Biochemist: The starting design is a nanobody against a DUF2218 domain-containing protein from Streptomyces.

Target: MTSRSRARVATDRPQRYAKQLAAHLGRRIETTWDEETGHGRLIFPDGIGTMTAQPGALLLTVEGDAQHLAALKDGAARHLVRFGAKDELTVHWQRNPAAAPARLHPGLHSCDEPTQRTRA

Starting nanobody: QVQLQESGGGLVQAGGSLRLSCAASGSTISGYNMGWYRQAPGKLRELVAAIDYDGWITYADSVKGRFTISRDNAKNTVYLQMNSLKAEDTAVYYCNAQLITRRSYRPYWGQGTQVTVSS

Computed backbone of the complex, before any changes:
Amino acid sequence: MTSRSRARVATDRPQRYAKQLAAHLGRRIETTWDEETGHGRLIFPDGIGTMTAQPGALLLTVEGDAQHLAALKDGAARHLVRFGAKDELTVHWQRNPAAAPARLHPGLHSCDEPTQRTRA
Amino acid sequence: QVQLQESGGGLVQAGGSLRLSCAASGSTISGYNMGWYRQAPGKLRELVAAIDYDGWITYADSVKGRFTISRDNAKNTVYLQMNSLKAEDTAVYYCNAQLITRRSYRPYWGQGTQVTVSS
């Protein structure tokens, strides 16, 4: 069964970071970035990532087998957090909700949503 | 291969409503991630709303609460209901279809439909 996760990365520079991520990962995997449409993809060995620019944000998705999903999240997010260290970019992953809202209480550090952040 | 045809654009006064339709042919859309994008002159194309094959919906912050995306797989059609329209919603609106597989990942685009919101 394919599992999906997505994250919204708040930034004033979604195009810049997406292009940089695609270029960096493109050394090892097939990547694309289309500046005209604000859309890109990352073809990992074990799954697929996508990037979509929005005003004020970069939307990320990863999709693959559940057992590989953590590695896909890390592969997509680690470099963004490093690239955006001065902007303090953070990536909060959200699993595909099955049927019911799964919003946890604000004080809980319990979700499937890893927070990745670099320190400069 | 998917072909997409948008309709329902036009001129509307601020505060008004329009419903866009995107009719697909060449393949069923049931496995596709469908979306609406828009592009104003001199700006990059931006996501407005998406509805994935599994029903996961995403909206741009600027349209949340005003726009509603839906899909009707039996009619092979995706809709965008646009309420409380504002001048900044003026753009060409494009339907988009993406099949998520490792082997085949090519976005398909419609030709676009103009939406113009006057004050």

How does it sit on the target?

Structural biologist: It lies across a face of strands and their adjoining loops. All the structures and binding effects here are computed predictions, not measurements. Numbering runs sequentially along each chain rather than following an antibody scheme.

In the binder's CDR2, Asp52 and Asp54 form salt bridges with target Arg4, and Trp56 lies against target Arg4 and Arg6. CDR3 covers the stretch from target His39 to Ile48. The framework joins in, with binder Asp61 pairing with target Arg8 and binder Trp109 resting on target Thr37.

Biochemist: How would binding shift if the binder took on I57W?

Structural biologist: It is predicted to weaken. Binder Ile57, in CDR2, hydrogen-bonds to target Arg6 through its backbone. Tryptophan could do the same, yet the variant has no reliable pose, so the contacts leave the loss unexplained.

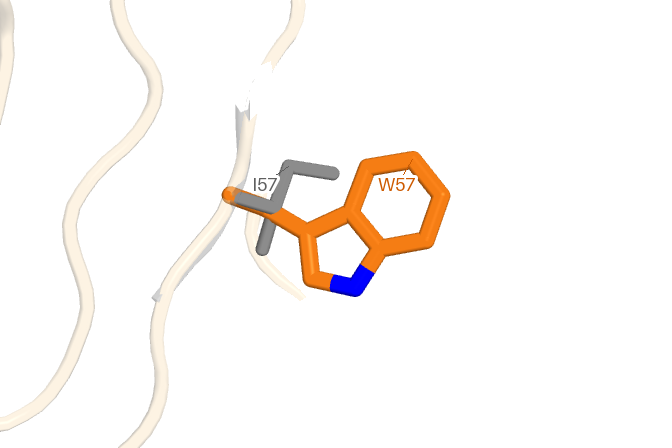
I57W overlaid on the earlier pose, with the old side chain gray and the new one orange; target residues are blue in close-ups, though none is near enough to appear here. These views use one predicted model apiece and draw its polar contacts as dashes; the text goes by what most predictions agree on, which may be fewer bonds.

Biochemist: Does R102N strengthen the binder's hold?

Structural biologist: No, predicted binding gets weaker. Arg102 in CDR3 hydrogen-bonds to the backbone of target Phe44, Pro45 and Gly47 and leans on Pro45 and Ile48. With asparagine, the binder's placement becomes uncertain, perhaps because the shorter side chain cannot reach that backbone.

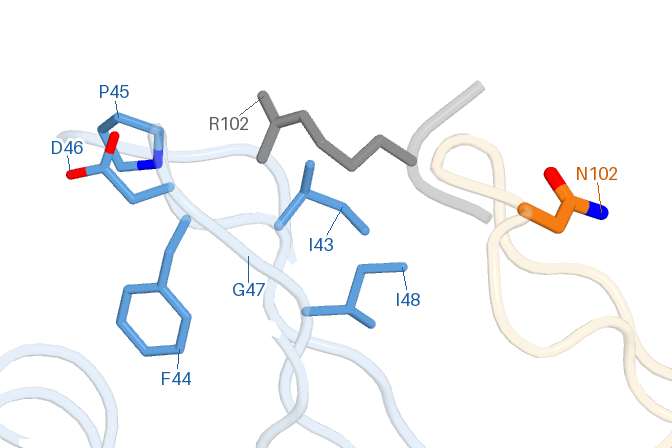
R102N overlaid on the earlier pose, beside target residues Ile43 through Ile48.

Biochemist: What would you anticipate from W56I?

Structural biologist: A decline in modelled binding. The CDR2 tryptophan spreads over target Arg4, Arg6 and Arg95 through Pro97, whereas the isoleucine variant finds no convincing fit. Flat aromatic rings stack well against arginine, and a small branched side chain is probably a poor substitute.

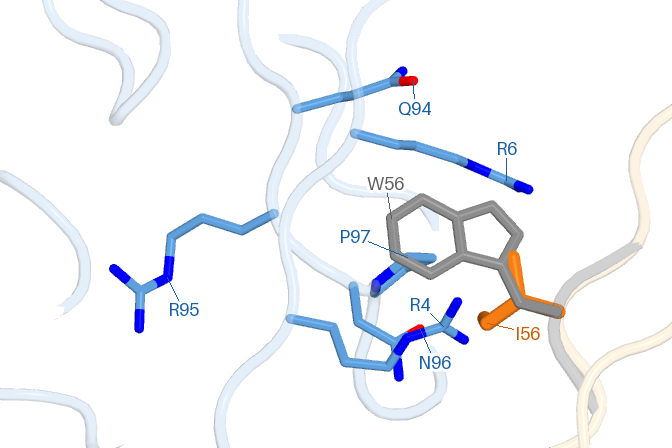
W56I overlaid on the earlier pose, with target Arg4, Arg6 and Gln94 through Pro97.

Biochemist: Would Y105G bind better or worse than the best design so far?

Structural biologist: Worse, by prediction. Tyr105 in CDR3 hydrogen-bonds to target His39 and nestles against His39 and Arg41. Glycine removes the side chain and may loosen the loop, and no dependable pose emerges.

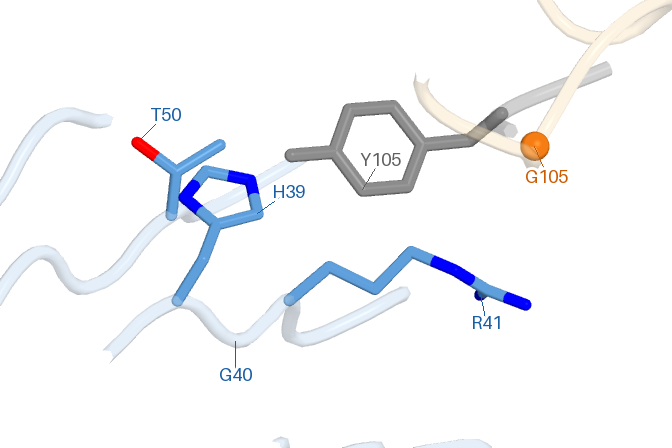
Y105G overlaid on the earlier pose, near target His39, Arg41 and Thr50.

Biochemist: Consider I100M. Does it raise, lower or preserve binding?

Structural biologist: It lowers predicted binding. Ile100 in CDR3 sits against target Ile48, and with methionine the docking is uncertain. Both side chains are hydrophobic, so isoleucine's stiffer, branched shape may be what matters.

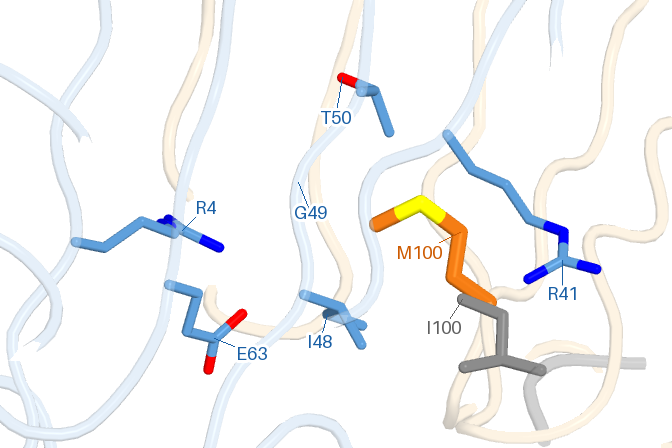
I100M among target residues including Arg41, Ile48 and Thr50.

Biochemist: Suppose someone swaps in Y105E. Is that an upgrade?

Structural biologist: No, a predicted downgrade, with no trustworthy pose. Glutamate might seem a natural partner for target Arg41, but like glycine it lacks the ring that lies against target His39 and Arg41. Together, these variants suggest that the ring's packing is valuable.

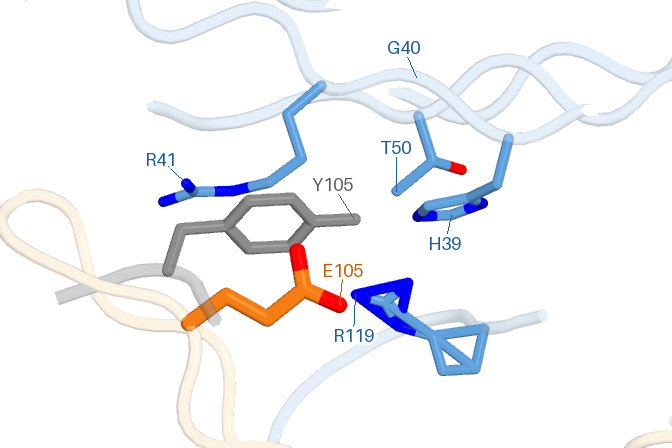
Y105E with target residues including His39, Arg41 and Thr50.

Biochemist: How would binding shift with T58K and T101R together?

Structural biologist: It is expected to weaken. Thr58 in CDR2 hydrogen-bonds to target Arg6, while Thr101 in CDR3 only grazes target Ile48. The variant cannot be placed with confidence. Extra positive charge may suit this arginine-rich face poorly, though neither change can be blamed alone.

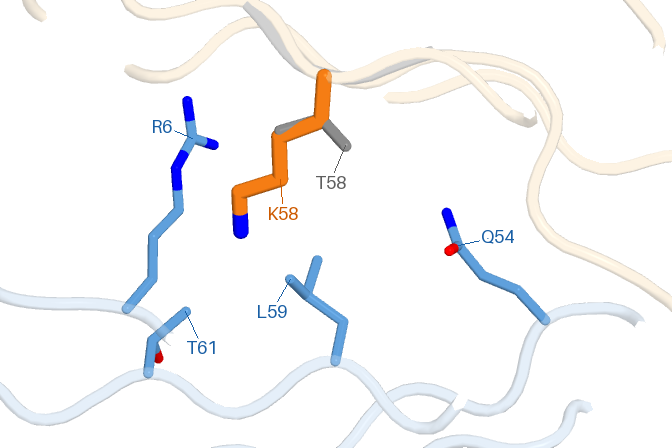
T58K overlaid on the earlier pose, with target Arg6, Gln54, Leu59 and Thr61.

Biochemist: Does combining N33Q with Y53F strengthen the hold?

Structural biologist: No, computed binding gets weaker. Asn33 in CDR1 hardly meets target Arg4, while Tyr53 in CDR2 hydrogen-bonds to target Glu63. Phenylalanine lacks the hydroxyl for such a bond, but with paired changes and no clear pose, that explanation is tentative.

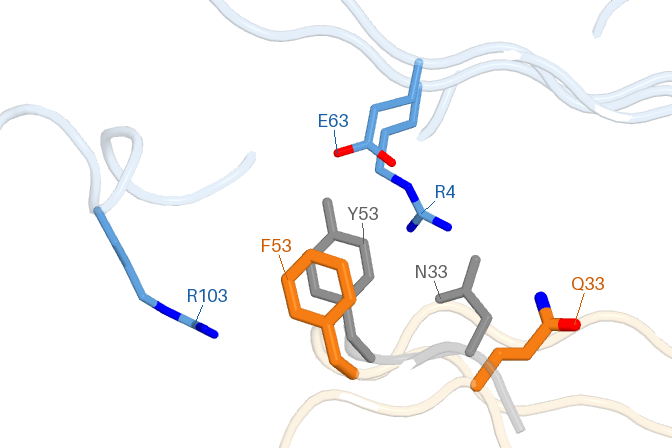
Y53F and N33Q with target Arg4, Glu63 and Arg103.

Biochemist: What outcome would you anticipate from D52R with Y59S?

Structural biologist: A predicted decline. Both sit in CDR2, where Asp52 pairs with target Arg4 and Tyr59 just brushes target Gln54. The variant has no settled placement. Putting arginine opposite arginine could turn attraction into repulsion, although Y59S may also contribute.

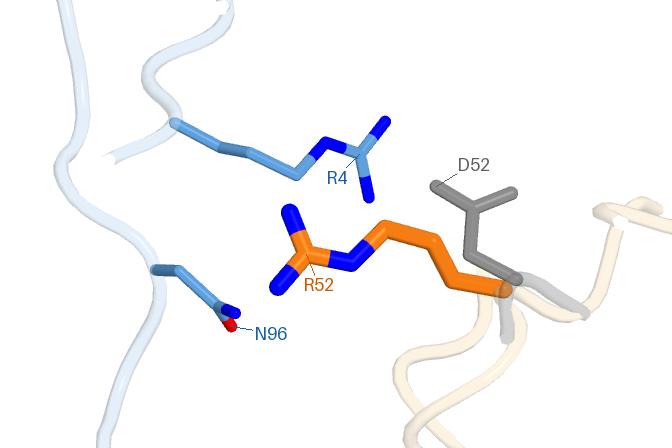
D52R overlaid on the earlier pose, with target Arg4 and Asn96.

Biochemist: Would D52S alone bind better or worse?

Structural biologist: Worse in the predictions than the starting design, which is still the best design so far. Neutral serine cannot form the salt bridge to target Arg4, and the pose is again uncertain. Losing the negative charge seems costly even without reversing it.

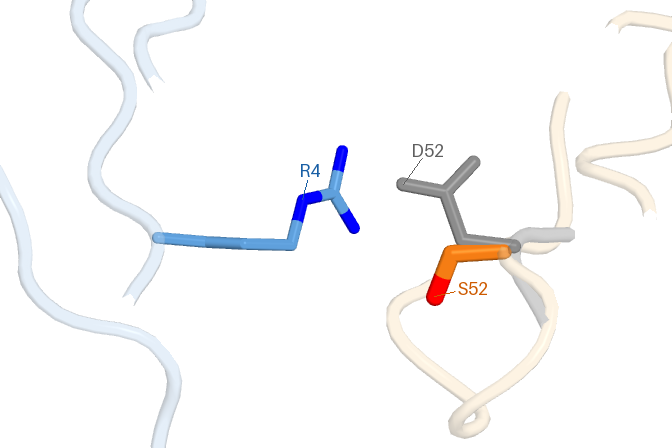
D52S overlaid on the earlier pose, beside target Arg4.

Biochemist: Consider T58S. Does it raise, lower or preserve binding?

Structural biologist: It raises predicted binding greatly, and this becomes the best design so far. Binder Thr58 hydrogen-bonds to target Arg6, whereas Ser58, smaller by a methyl group, tucks against target Leu59, and the whole binder shifts. Binder Asp54 gains packing against target Arg4, and binder Ala60 against target Pro55.

There are costs. Binder Gln98 loses its hydrogen bond to target His39, binder Arg102 stops leaning on target Pro45 and Ile48, and binder Lys64 approaches the like-charged target Arg8. The smaller side chain may allow a better overall seating that outweighs these.

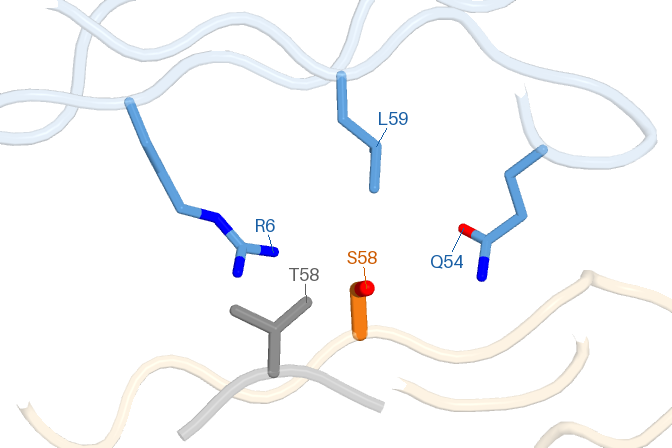
T58S with target Arg6, Gln54 and Leu59.

Biochemist: Suppose I57L is added to that design. Is it an upgrade?

Structural biologist: No, a modelled downgrade. In the new seating, binder Ile57 has no lasting contact with the target, and neither does leucine. The pose moves, but the contacts don't explain the decline.

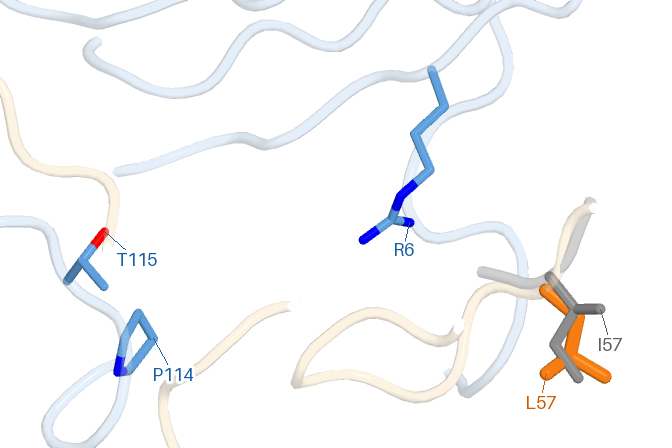
I57L with target Arg6, Pro114 and Thr115.

Biochemist: How would binding shift with P107V?

Structural biologist: It is predicted to weaken. Pro107 in CDR3 rests on target Thr37, a contact valine does not maintain. The binder shifts, and its Arg102 loses a backbone hydrogen bond to target Arg41. Proline's rigid ring may hold the loop in a useful shape.

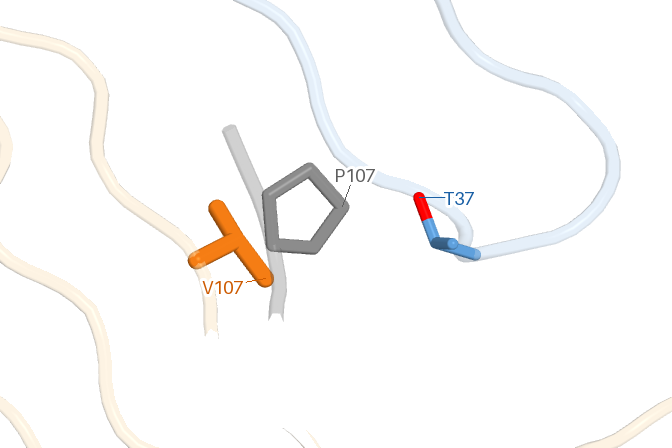
P107V beside target Thr37.

Biochemist: Do Q98V and S104E together strengthen the hold?

Structural biologist: Yes, they strengthen predicted binding, and both join T58S in the best design so far. In CDR3, Gln98 only skims target His39, while valine sits snugly against it. Binder position 104 makes just glancing contact with target Arg41, as either serine or glutamate. Binder Tyr105 also gains packing against target Thr32, and binder Trp109 against target Glu36. Valine's compact, nonpolar surface is a plausible contributor, but no variant separates the changes.

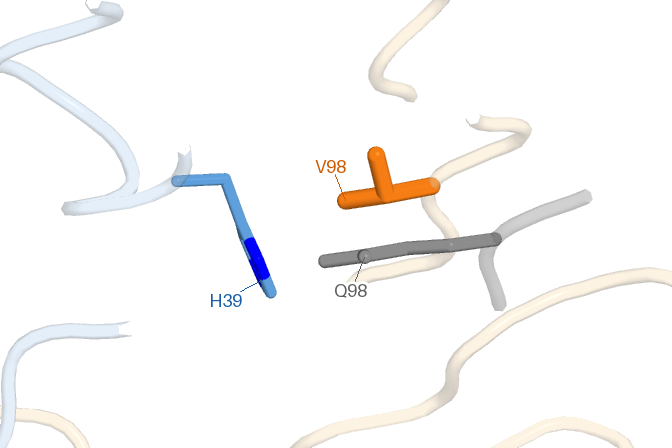
Q98V beside target His39.

Biochemist: What would you anticipate from Y53Q with E104D?

Structural biologist: A large decline in predicted binding. Binder Tyr53 lies against target Arg4 and hydrogen-bonds to target Glu63, whereas glutamine merely grazes Arg4. Binder position 104 stays at the margin of target Arg41.

The pose shifts, bringing binder Ser58 against target Gln54 and binder Ile100 against target Thr50. However, binder Asp52 loses its salt bridge to target Arg4, and framework Tyr37 and Glu46 come away from target Thr37 and Pro55, respectively. Losing Tyr53 may unsettle the cluster around target Arg4, though E104D cannot be excluded.

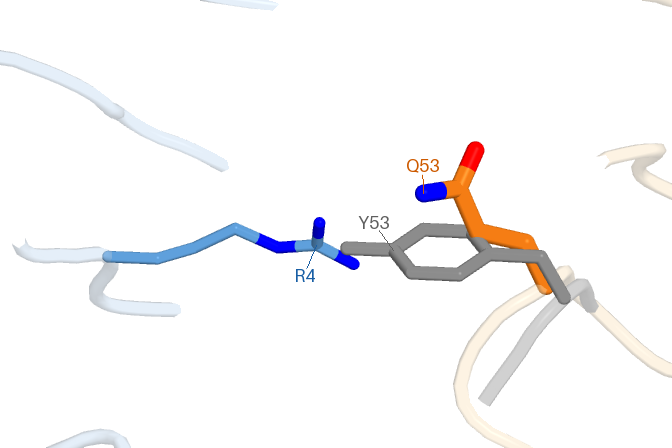
Y53Q beside target Arg4, with the old binder overlaid on the new pose.

Biochemist: Would S58P bind better or worse than the best design so far?

Structural biologist: Far worse, as modelled. Proline keeps serine's contact with target Leu59 and adds a backbone hydrogen bond to target Gln54, while binder Asp54 gains a salt bridge to target Arg6. But the binder moves: its Asp52 loses the salt bridge to target Arg4, and its Tyr37 loses both packing and hydrogen bonding with target Thr37. Proline's constrained backbone may impose a seating whose new contacts cannot repay those lost.

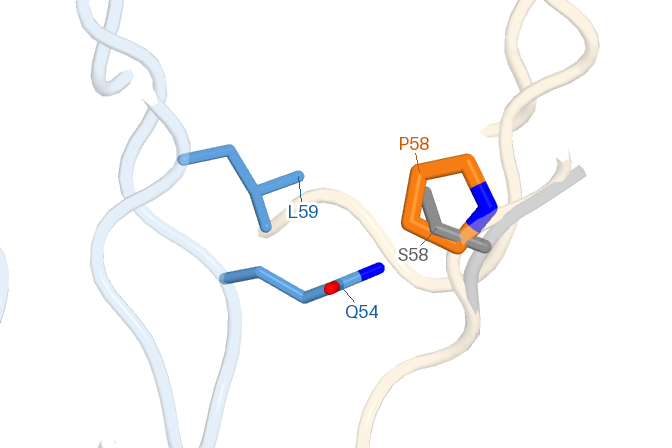
S58P with target Gln54 and Leu59, the old binder overlaid on the new pose.

Biochemist: Which design comes out best overall?

Structural biologist: The one carrying T58S, Q98V and S104E. It has a confidently modelled interface and is predicted to bind far better than the start.

Final nanobody: QVQLQESGGGLVQAGGSLRLSCAASGSTISGYNMGWYRQAPGKLRELVAAIDYDGWISYADSVKGRFTISRDNAKNTVYLQMNSLKAEDTAVYYCNAVLITRREYRPYWGQGTQVTVSS

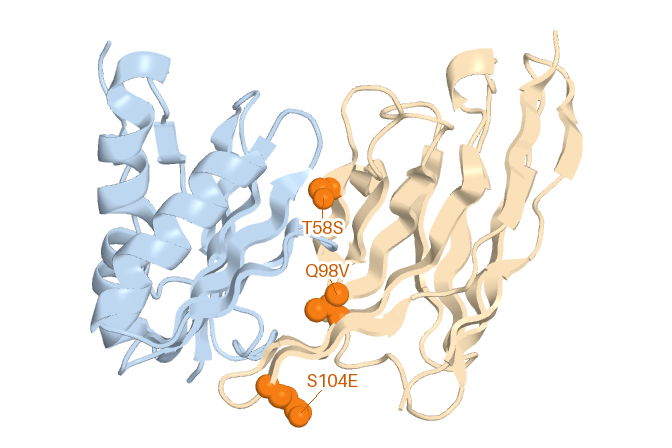
The final complex, with the target pale blue, the binder pale orange and the side chains changed by T58S, Q98V and S104E as orange spheres.

Biochemist: What does this target want from a binder?

Structural biologist: The predictions favor acidic and aromatic side chains facing its arginines. Binder Asp52, Tyr53 and Asp54 gather around target Arg4, binder Trp56 covers target Arg6 and Thr61, and binder Asp61 pairs with target Arg8. At binder position 58, beside target Leu59, small serine is preferred to threonine or proline.

In CDR3, they favor branched hydrophobic residues against target His39, namely Ile100 and Val98, the latter assessed only alongside Glu104. Binder Arg102 supplies long reach to the backbone of target Phe44 and Gly47. Binder Tyr105 offers a broad ring across target Thr32, Asp34, His39 and Arg41, and hydrogen-bonds to Asp34 and Thr37. Framework aromatics Tyr37 and Trp109 meet the target loop at Thr37.

The predictions argue against removing the binder's charge at 52, stripping its rings at 56 or 105, shortening Arg102, or replacing Ile57 or Pro107. Added positive charge looks unfavorable too, though that evidence comes only from paired changes. They also favor preserving the overall seating: both large declines gain new contacts while losing the salt bridge between binder Asp52 and target Arg4 and the packing of binder Tyr37 against target Thr37.